Designing a small binder for a strand of a DUF3862 protein

How does a small protein grip a stretch of beta strand that mixes charged, polar and greasy side chains? A strand offers backbone groups for hydrogen bonding, but its side chains point alternately to opposite faces, and a partner has to suit the chemistry of each. That is the problem posed by our target, a DUF3862 domain-containing protein from Methylobacterium.

Target sequence: MSNLQYTAALAVLLAFGIVPATASECRATRAAYGALKHGMPYHRVVEILGCPGRTVTRMSIGETRRTTYAWQGTGRYGANLTLSFRNGQLTGKSQLGLN

Starting design, a minibinder of 71 residues: GKFVTMELPIANLNEAIGAERLLEFFKRLGYRPAIKIIVPNEGKTYRFTSFDDALKLVRKLRAKYEREAAQ

This is the structural model for those sequences.
Amino acid sequence: MSNLQYTAALAVLLAFGIVPATASECRATRAAYGALKHGMPYHRVVEILGCPGRTVTRMSIGETRRTTYAWQGTGRYGANLTLSFRNGQLTGKSQLGLN
Amino acid sequence: GKFVTMELPIANLNEAIGAERLLEFFKRLGYRPAIKIIVPNEGKTYRFTSFDDALKLVRKLRAKYEREAAQ
Repeated sequence: MSNLQYTAALAVLLAFGIVPATASECRATRAAYGALKHGMPYHRVVEILGCPGRTVTRMSIGETRRTTYAWQGTGRYGANLTLSFRNGQLTGKSQLGLN
Repeated sequence: GKFVTMELPIANLNEAIGAERLLEFFKRLGYRPAIKIIVPNEGKTYRFTSFDDALKLVRKLRAKYEREAAQ
């Protein structure tokens, strides 16, 4: 009875994916912002920032696709990074309060 | 033609305000829309082919989030 209870408890914990996640929410830095270049594909931006962004807007205007993503920053309260892509390539970057 | 498709997640007041301004902008410019509004807090997705219909929802969500922020 007791060994079966411990085995079932371990199986339940593992099934719920209770594994420590060392990755906290990714935060954009001033240095990473400076490394971003016009024309970069999104996957390169994700490599530099260390995480995907949150989709803010996705639009298609004629044959042009535009996507805007946001990240939290490492700076003071409300620090953030916003990146705009045209057809998968970085065309605009904006930041507020990044360290 | 002069078409726009838009995917607008609206989970908070700032996103509702931004969505309203984008919809008004493209409406004023005379675009023909296909609009998808994702409301994660409700687990719902809404689709519109009219700016006015989408704006009705967005303004309702904005008013809701304004009340929640005041509490």

All structures and effects on binding described here come from computed models of the complex, not from experiments.

The site runs along the target's R54, T55, V56, T57, R58, M59, S60 and I61 to G62 in a loop. The binder lays its first strand alongside, with T5 and E7 hydrogen bonding to the backbone of target S60 and R58, while M6, L8 and P9 rest on target M59, T57 and V56. Binder E7 and E15 form salt bridges with R58 and R54, F26 touches M59 and I61, and Y31 touches I61.

Every swap is made in the binder, and each trial is compared with the current lead, the best design up to that point. At first this is the starting design.

What happens when E7Q replaces an acid on the first strand with its neutral amide?

Result: The swap is predicted to be damaging. E7 pairs with the backbone of target R58, lies against its side chain and forms a salt bridge with it, whereas the variant has no reliable modelled pose. Glutamine is nearly the same shape, so the lost charge is the likely cause.

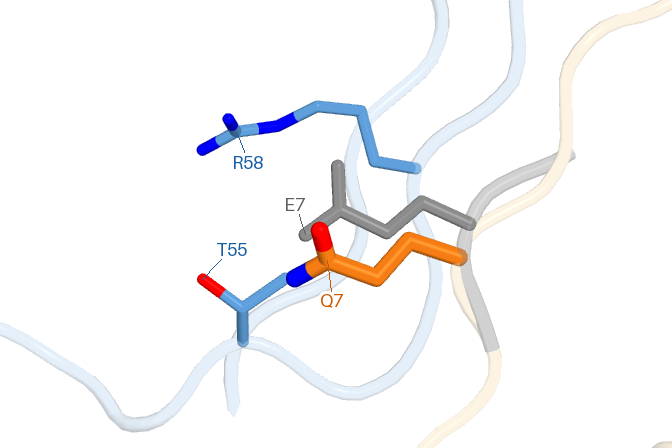
E7Q near target T55 and R58, with the old side chain gray, the new one orange and target residues blue, as in all the close-ups. Only one of the repeated predictions is pictured each time, with dashes for its possible hydrogen bonds; the text follows the consensus of the predictions, so the two can differ.

How does the binder fare with V4A on the first strand and E15L on the first helix?

Result: It is predicted to bind more weakly. V4 only grazes target S60 and I61, while E15 has a salt bridge to R54 that leucine cannot make. The variant cannot be placed with confidence, and either swap could be responsible.

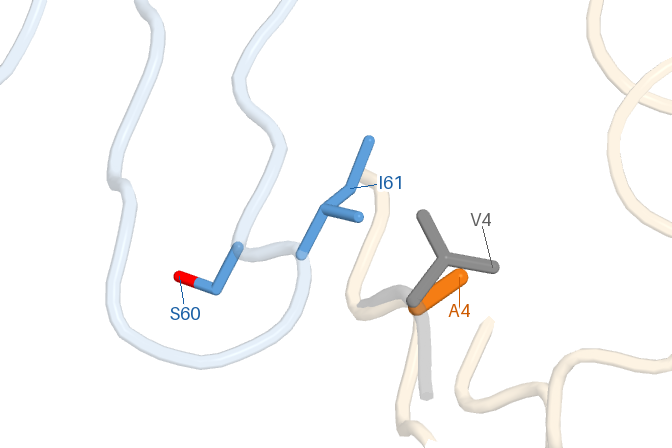
V4A beside target S60 and I61.

What if E15D shortens the helix's acid by one carbon?

Result: The design is predicted to bind much more tightly. Aspartate keeps the salt bridge to target R54, while binder P9 loses its contact with V56. These contacts do not explain the gain, though a shorter, less flexible side chain may hold the charge in a better position. The E15D design becomes the current lead.

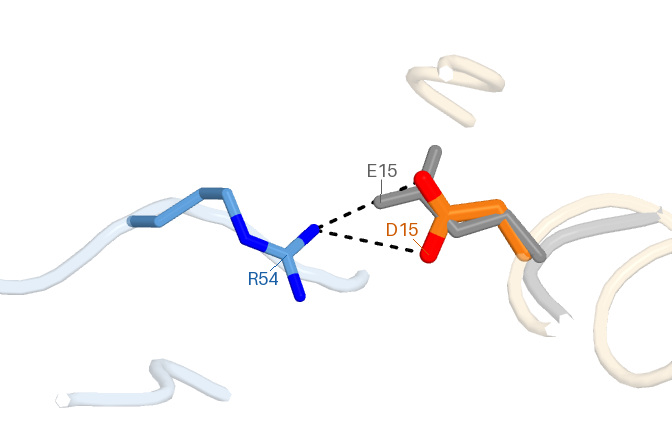
E15D beside target R54.

What comes of shortening the strand's acid with E7D, together with L22H on the first helix?

Result: The pair is predicted to be severely damaging, and no dependable pose emerges. In the current lead, E7 engages target R58 and L22 lies against M59. Aspartate may fall short of the arginine, and polar histidine may suit methionine poorly, but this trial cannot separate the two.

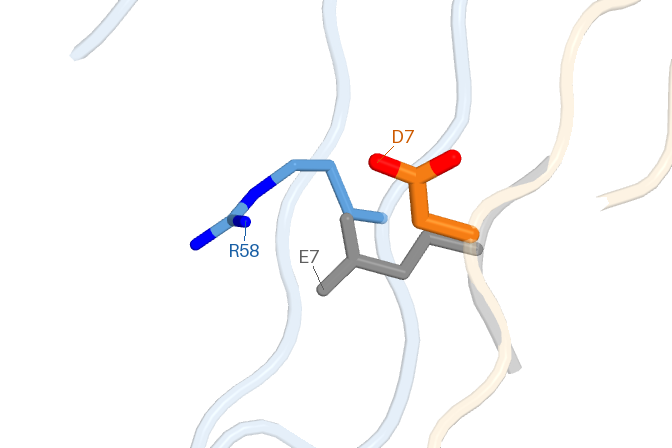
E7D beside target R58.

Does R67K, which trades one basic residue for another on the second helix, make a difference?

Result: It is predicted to be tolerated, with essentially no change. Neither side chain makes a lasting contact with the target, and the current lead keeps R67.

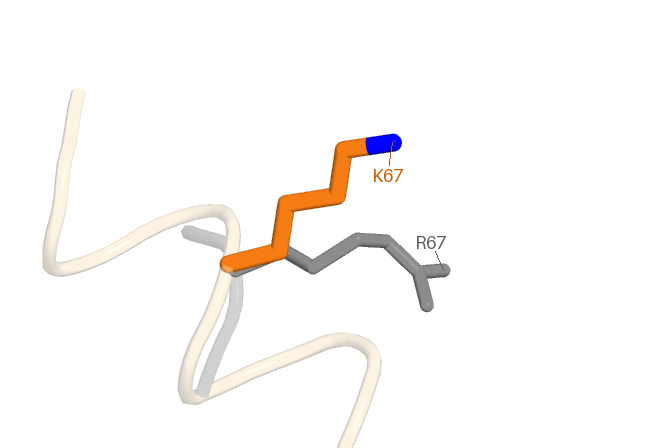
R67K, with no target residue near enough to draw.

What does a small hydroxyl side chain do on the first strand, in E7S?

Result: Weaker binding is predicted. Serine preserves the backbone hydrogen bond with target R58 but loses the salt bridge. This suggests that the glutamate side chain adds something that strand pairing alone does not supply.

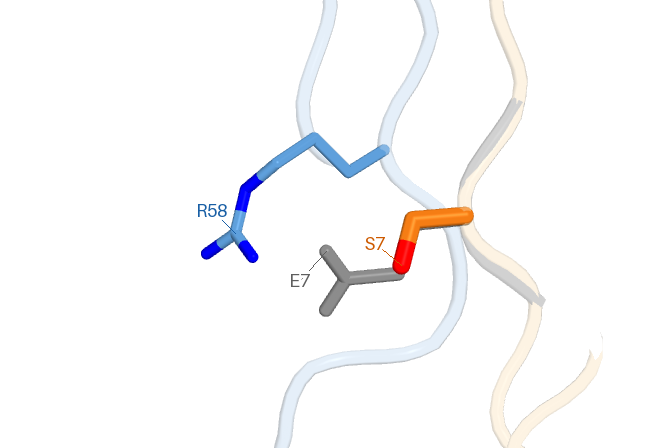
E7S beside target R58.

How about V4Q, which puts a longer, polar residue near the start of that strand?

Result: This swap is predicted to be very damaging. In the current lead V4 sits against target I61, and with glutamine the binder's placement becomes uncertain. An amide is probably a poor neighbour for isoleucine, which offers it no side-chain hydrogen bond.

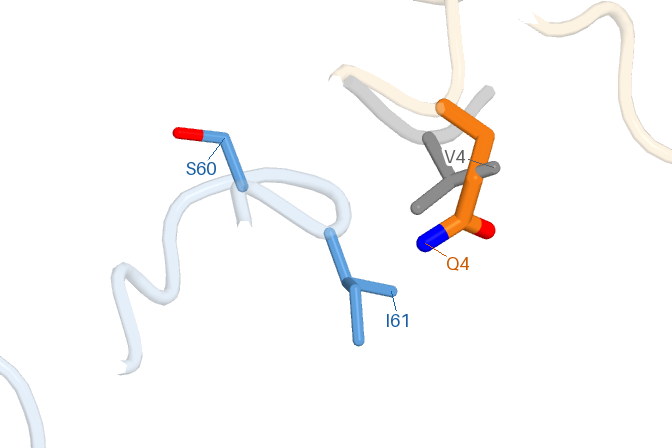
V4Q, overlaid on the earlier design's pose, beside target S60 and I61.

What follows when E7K reverses a charge on the strand?

Result: The variant is predicted to bind far more weakly and has no trustworthy pose. Lysine cannot reproduce the salt bridge to target R58 and would be expected to repel it. Repulsion may be why the setback exceeds those with neutral glutamine and serine.

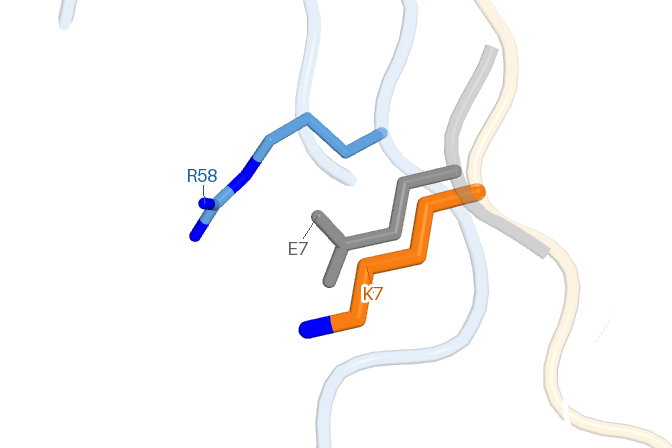
E7K beside target R58.

What is the effect of exchanging aliphatic residues with V4L and L22I?

Result: Together they are predicted to be tolerated, leaving the design about level. L4 keeps the contact with target I61 and also reaches M59, while position 22 shifts from M59 to T57 and binder F26 loses touch with I61. The nonpolar contacts seem to be rearranged without net gain, and neither swap is carried forward.

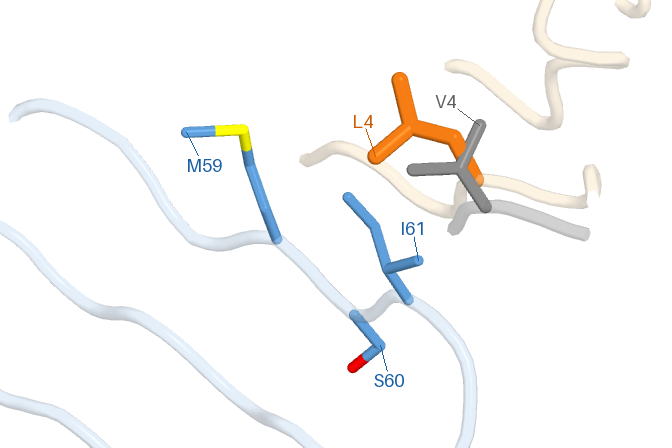
V4L beside target M59, S60 and I61.

Where does the design land when V4I is combined with D15E?

Result: It is predicted to bind more weakly. Position 4 still touches target I61, and position 15 still forms a salt bridge with R54, so the contacts give no clear reason. The earlier advantage of aspartate makes the return to glutamate a plausible cause, but the effect of isoleucine alone is unknown.

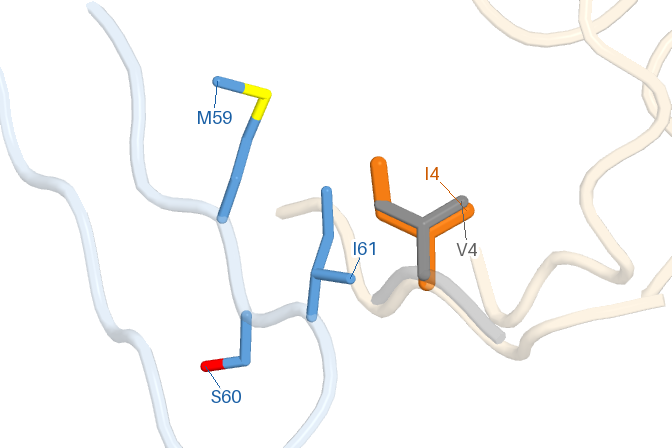
V4I beside target M59, S60 and I61.

What if Y31E replaces an aromatic ring with an acid in a binder loop?

Result: The change is predicted to be highly damaging. Tyrosine lies against target I61, whereas glutamate finds no stable contact, and binder L22 also comes away from M59. The ring probably covers this greasy end of the site and may help position the neighbouring helix.

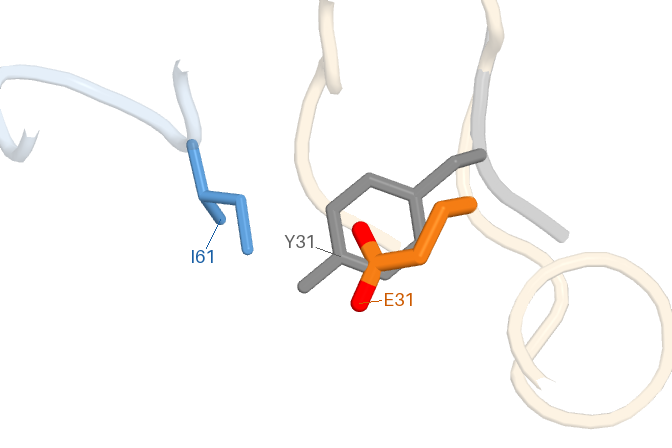
Y31E beside target I61.

How does an aromatic ring fare on the first strand, with V4Y?

Result: Much weaker binding is predicted. The model no longer settles on a convincing pose, so nothing can be seen to replace valine's contact with target I61. Since leucine is tolerated here alongside L22I, tyrosine may be too bulky, or its hydroxyl too polar.

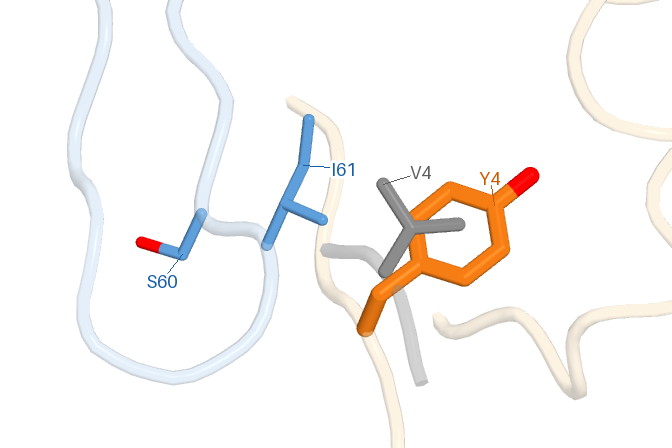
V4Y, overlaid on the earlier design's pose, beside target S60 and I61.

What do T5S and L8Y do when they enter the first strand together?

Result: The combination is predicted to be strongly damaging, leaving the binder's position unresolved. In the current lead T5 hydrogen bonds to the backbone of target S60, and L8 rests on T57. Serine keeps a hydroxyl but favors strands less than threonine, and tyrosine may crowd T57, so either could contribute.

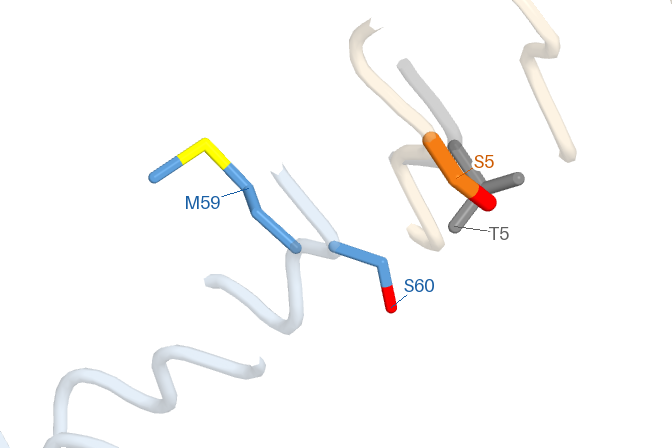
T5S beside target M59 and S60.

And what about T5V paired with E7D?

Result: This design is predicted to bind more weakly. Both positions keep their backbone pairing, but valine, lacking threonine's hydroxyl, trades the additional hydrogen bond to target S60 for simple contact. D7 makes no salt bridge with R58, which suggests it is too short. Either loss could account for the decline.

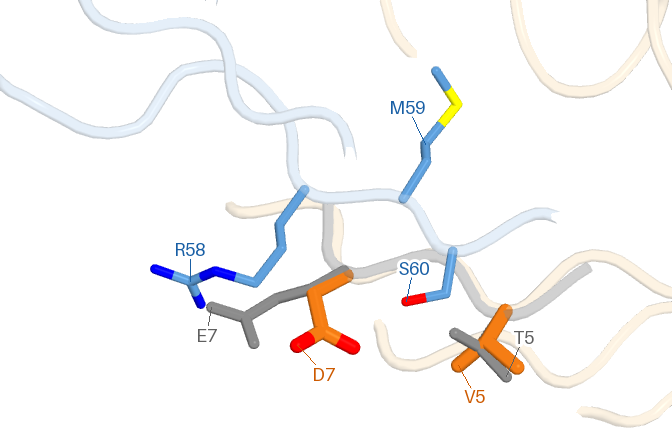
T5V and E7D beside target R58, M59 and S60.

What happens when D15H puts an imidazole ring on the first helix?

Result: The swap is predicted to be severely damaging. Aspartate forms a salt bridge with target R54, while the histidine variant yields no credible pose. Histidine is bulkier and mostly neutral, so it probably cannot stand in as the arginine's partner.

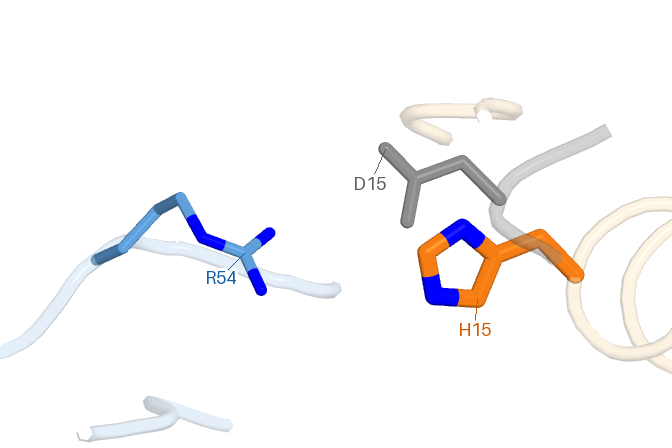
D15H beside target R54.

How does the design respond to P9H on the first strand and A63E on the second helix?

Result: It is predicted to bind much more tightly. In the current lead P9 touches target T55. H9 touches both T55 and V56 and gains a backbone hydrogen bond with V56, and binder E7 again lies against R58. Unlike proline, histidine has a backbone NH to donate, which may let the strand pairing extend. Position 63 has no persistent target contact before or after, so P9H is the likelier contributor, although neither swap is tested alone. Both are carried forward.

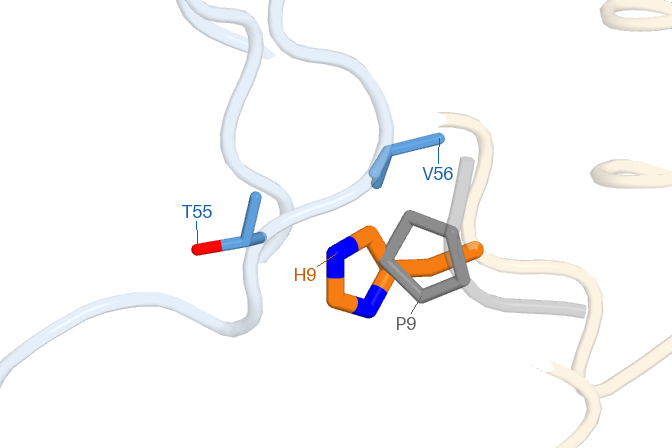
P9H beside target T55 and V56.

The best design overall therefore carries P9H, E15D and A63E. It has a confidently modelled interface and is predicted to bind much more tightly than the starting design.

Final sequence: GKFVTMELHIANLNDAIGAERLLEFFKRLGYRPAIKIIVPNEGKTYRFTSFDDALKLVRKLREKYEREAAQ

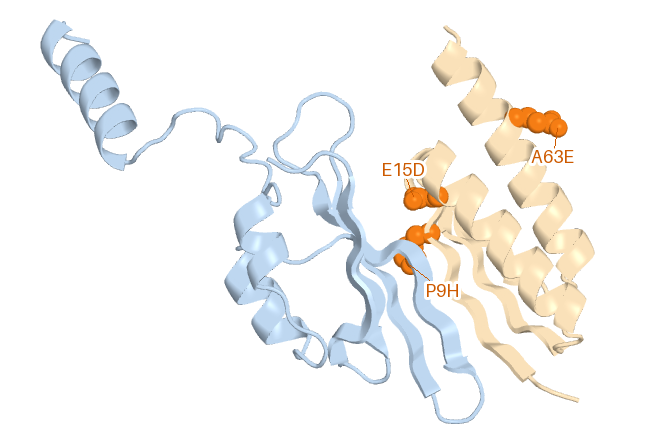
The whole final complex, with the target pale blue, the binder pale orange and the side chains that differ from the start as orange spheres.

So what does this target want from a binder? The predictions favor a strand that pairs with the target's S60, R58 and V56 through binder positions 5, 7 and 9. The best model has threonine at 5, offering a hydroxyl, and histidine at 9, offering the backbone NH that proline lacks. Each target arginine is best met by an acid of the right length: glutamate at 7 for R58 and aspartate at 15 for R54.

The predictions also favor nonpolar cover for target T57, M59 and I61, supplied by binder M6, L8, L22, F26 and Y31, with a modest aliphatic residue such as valine at 4. They argue against neutral or positive replacements for the two acids, glutamine or tyrosine at 4, and an acid in place of the ring at 31.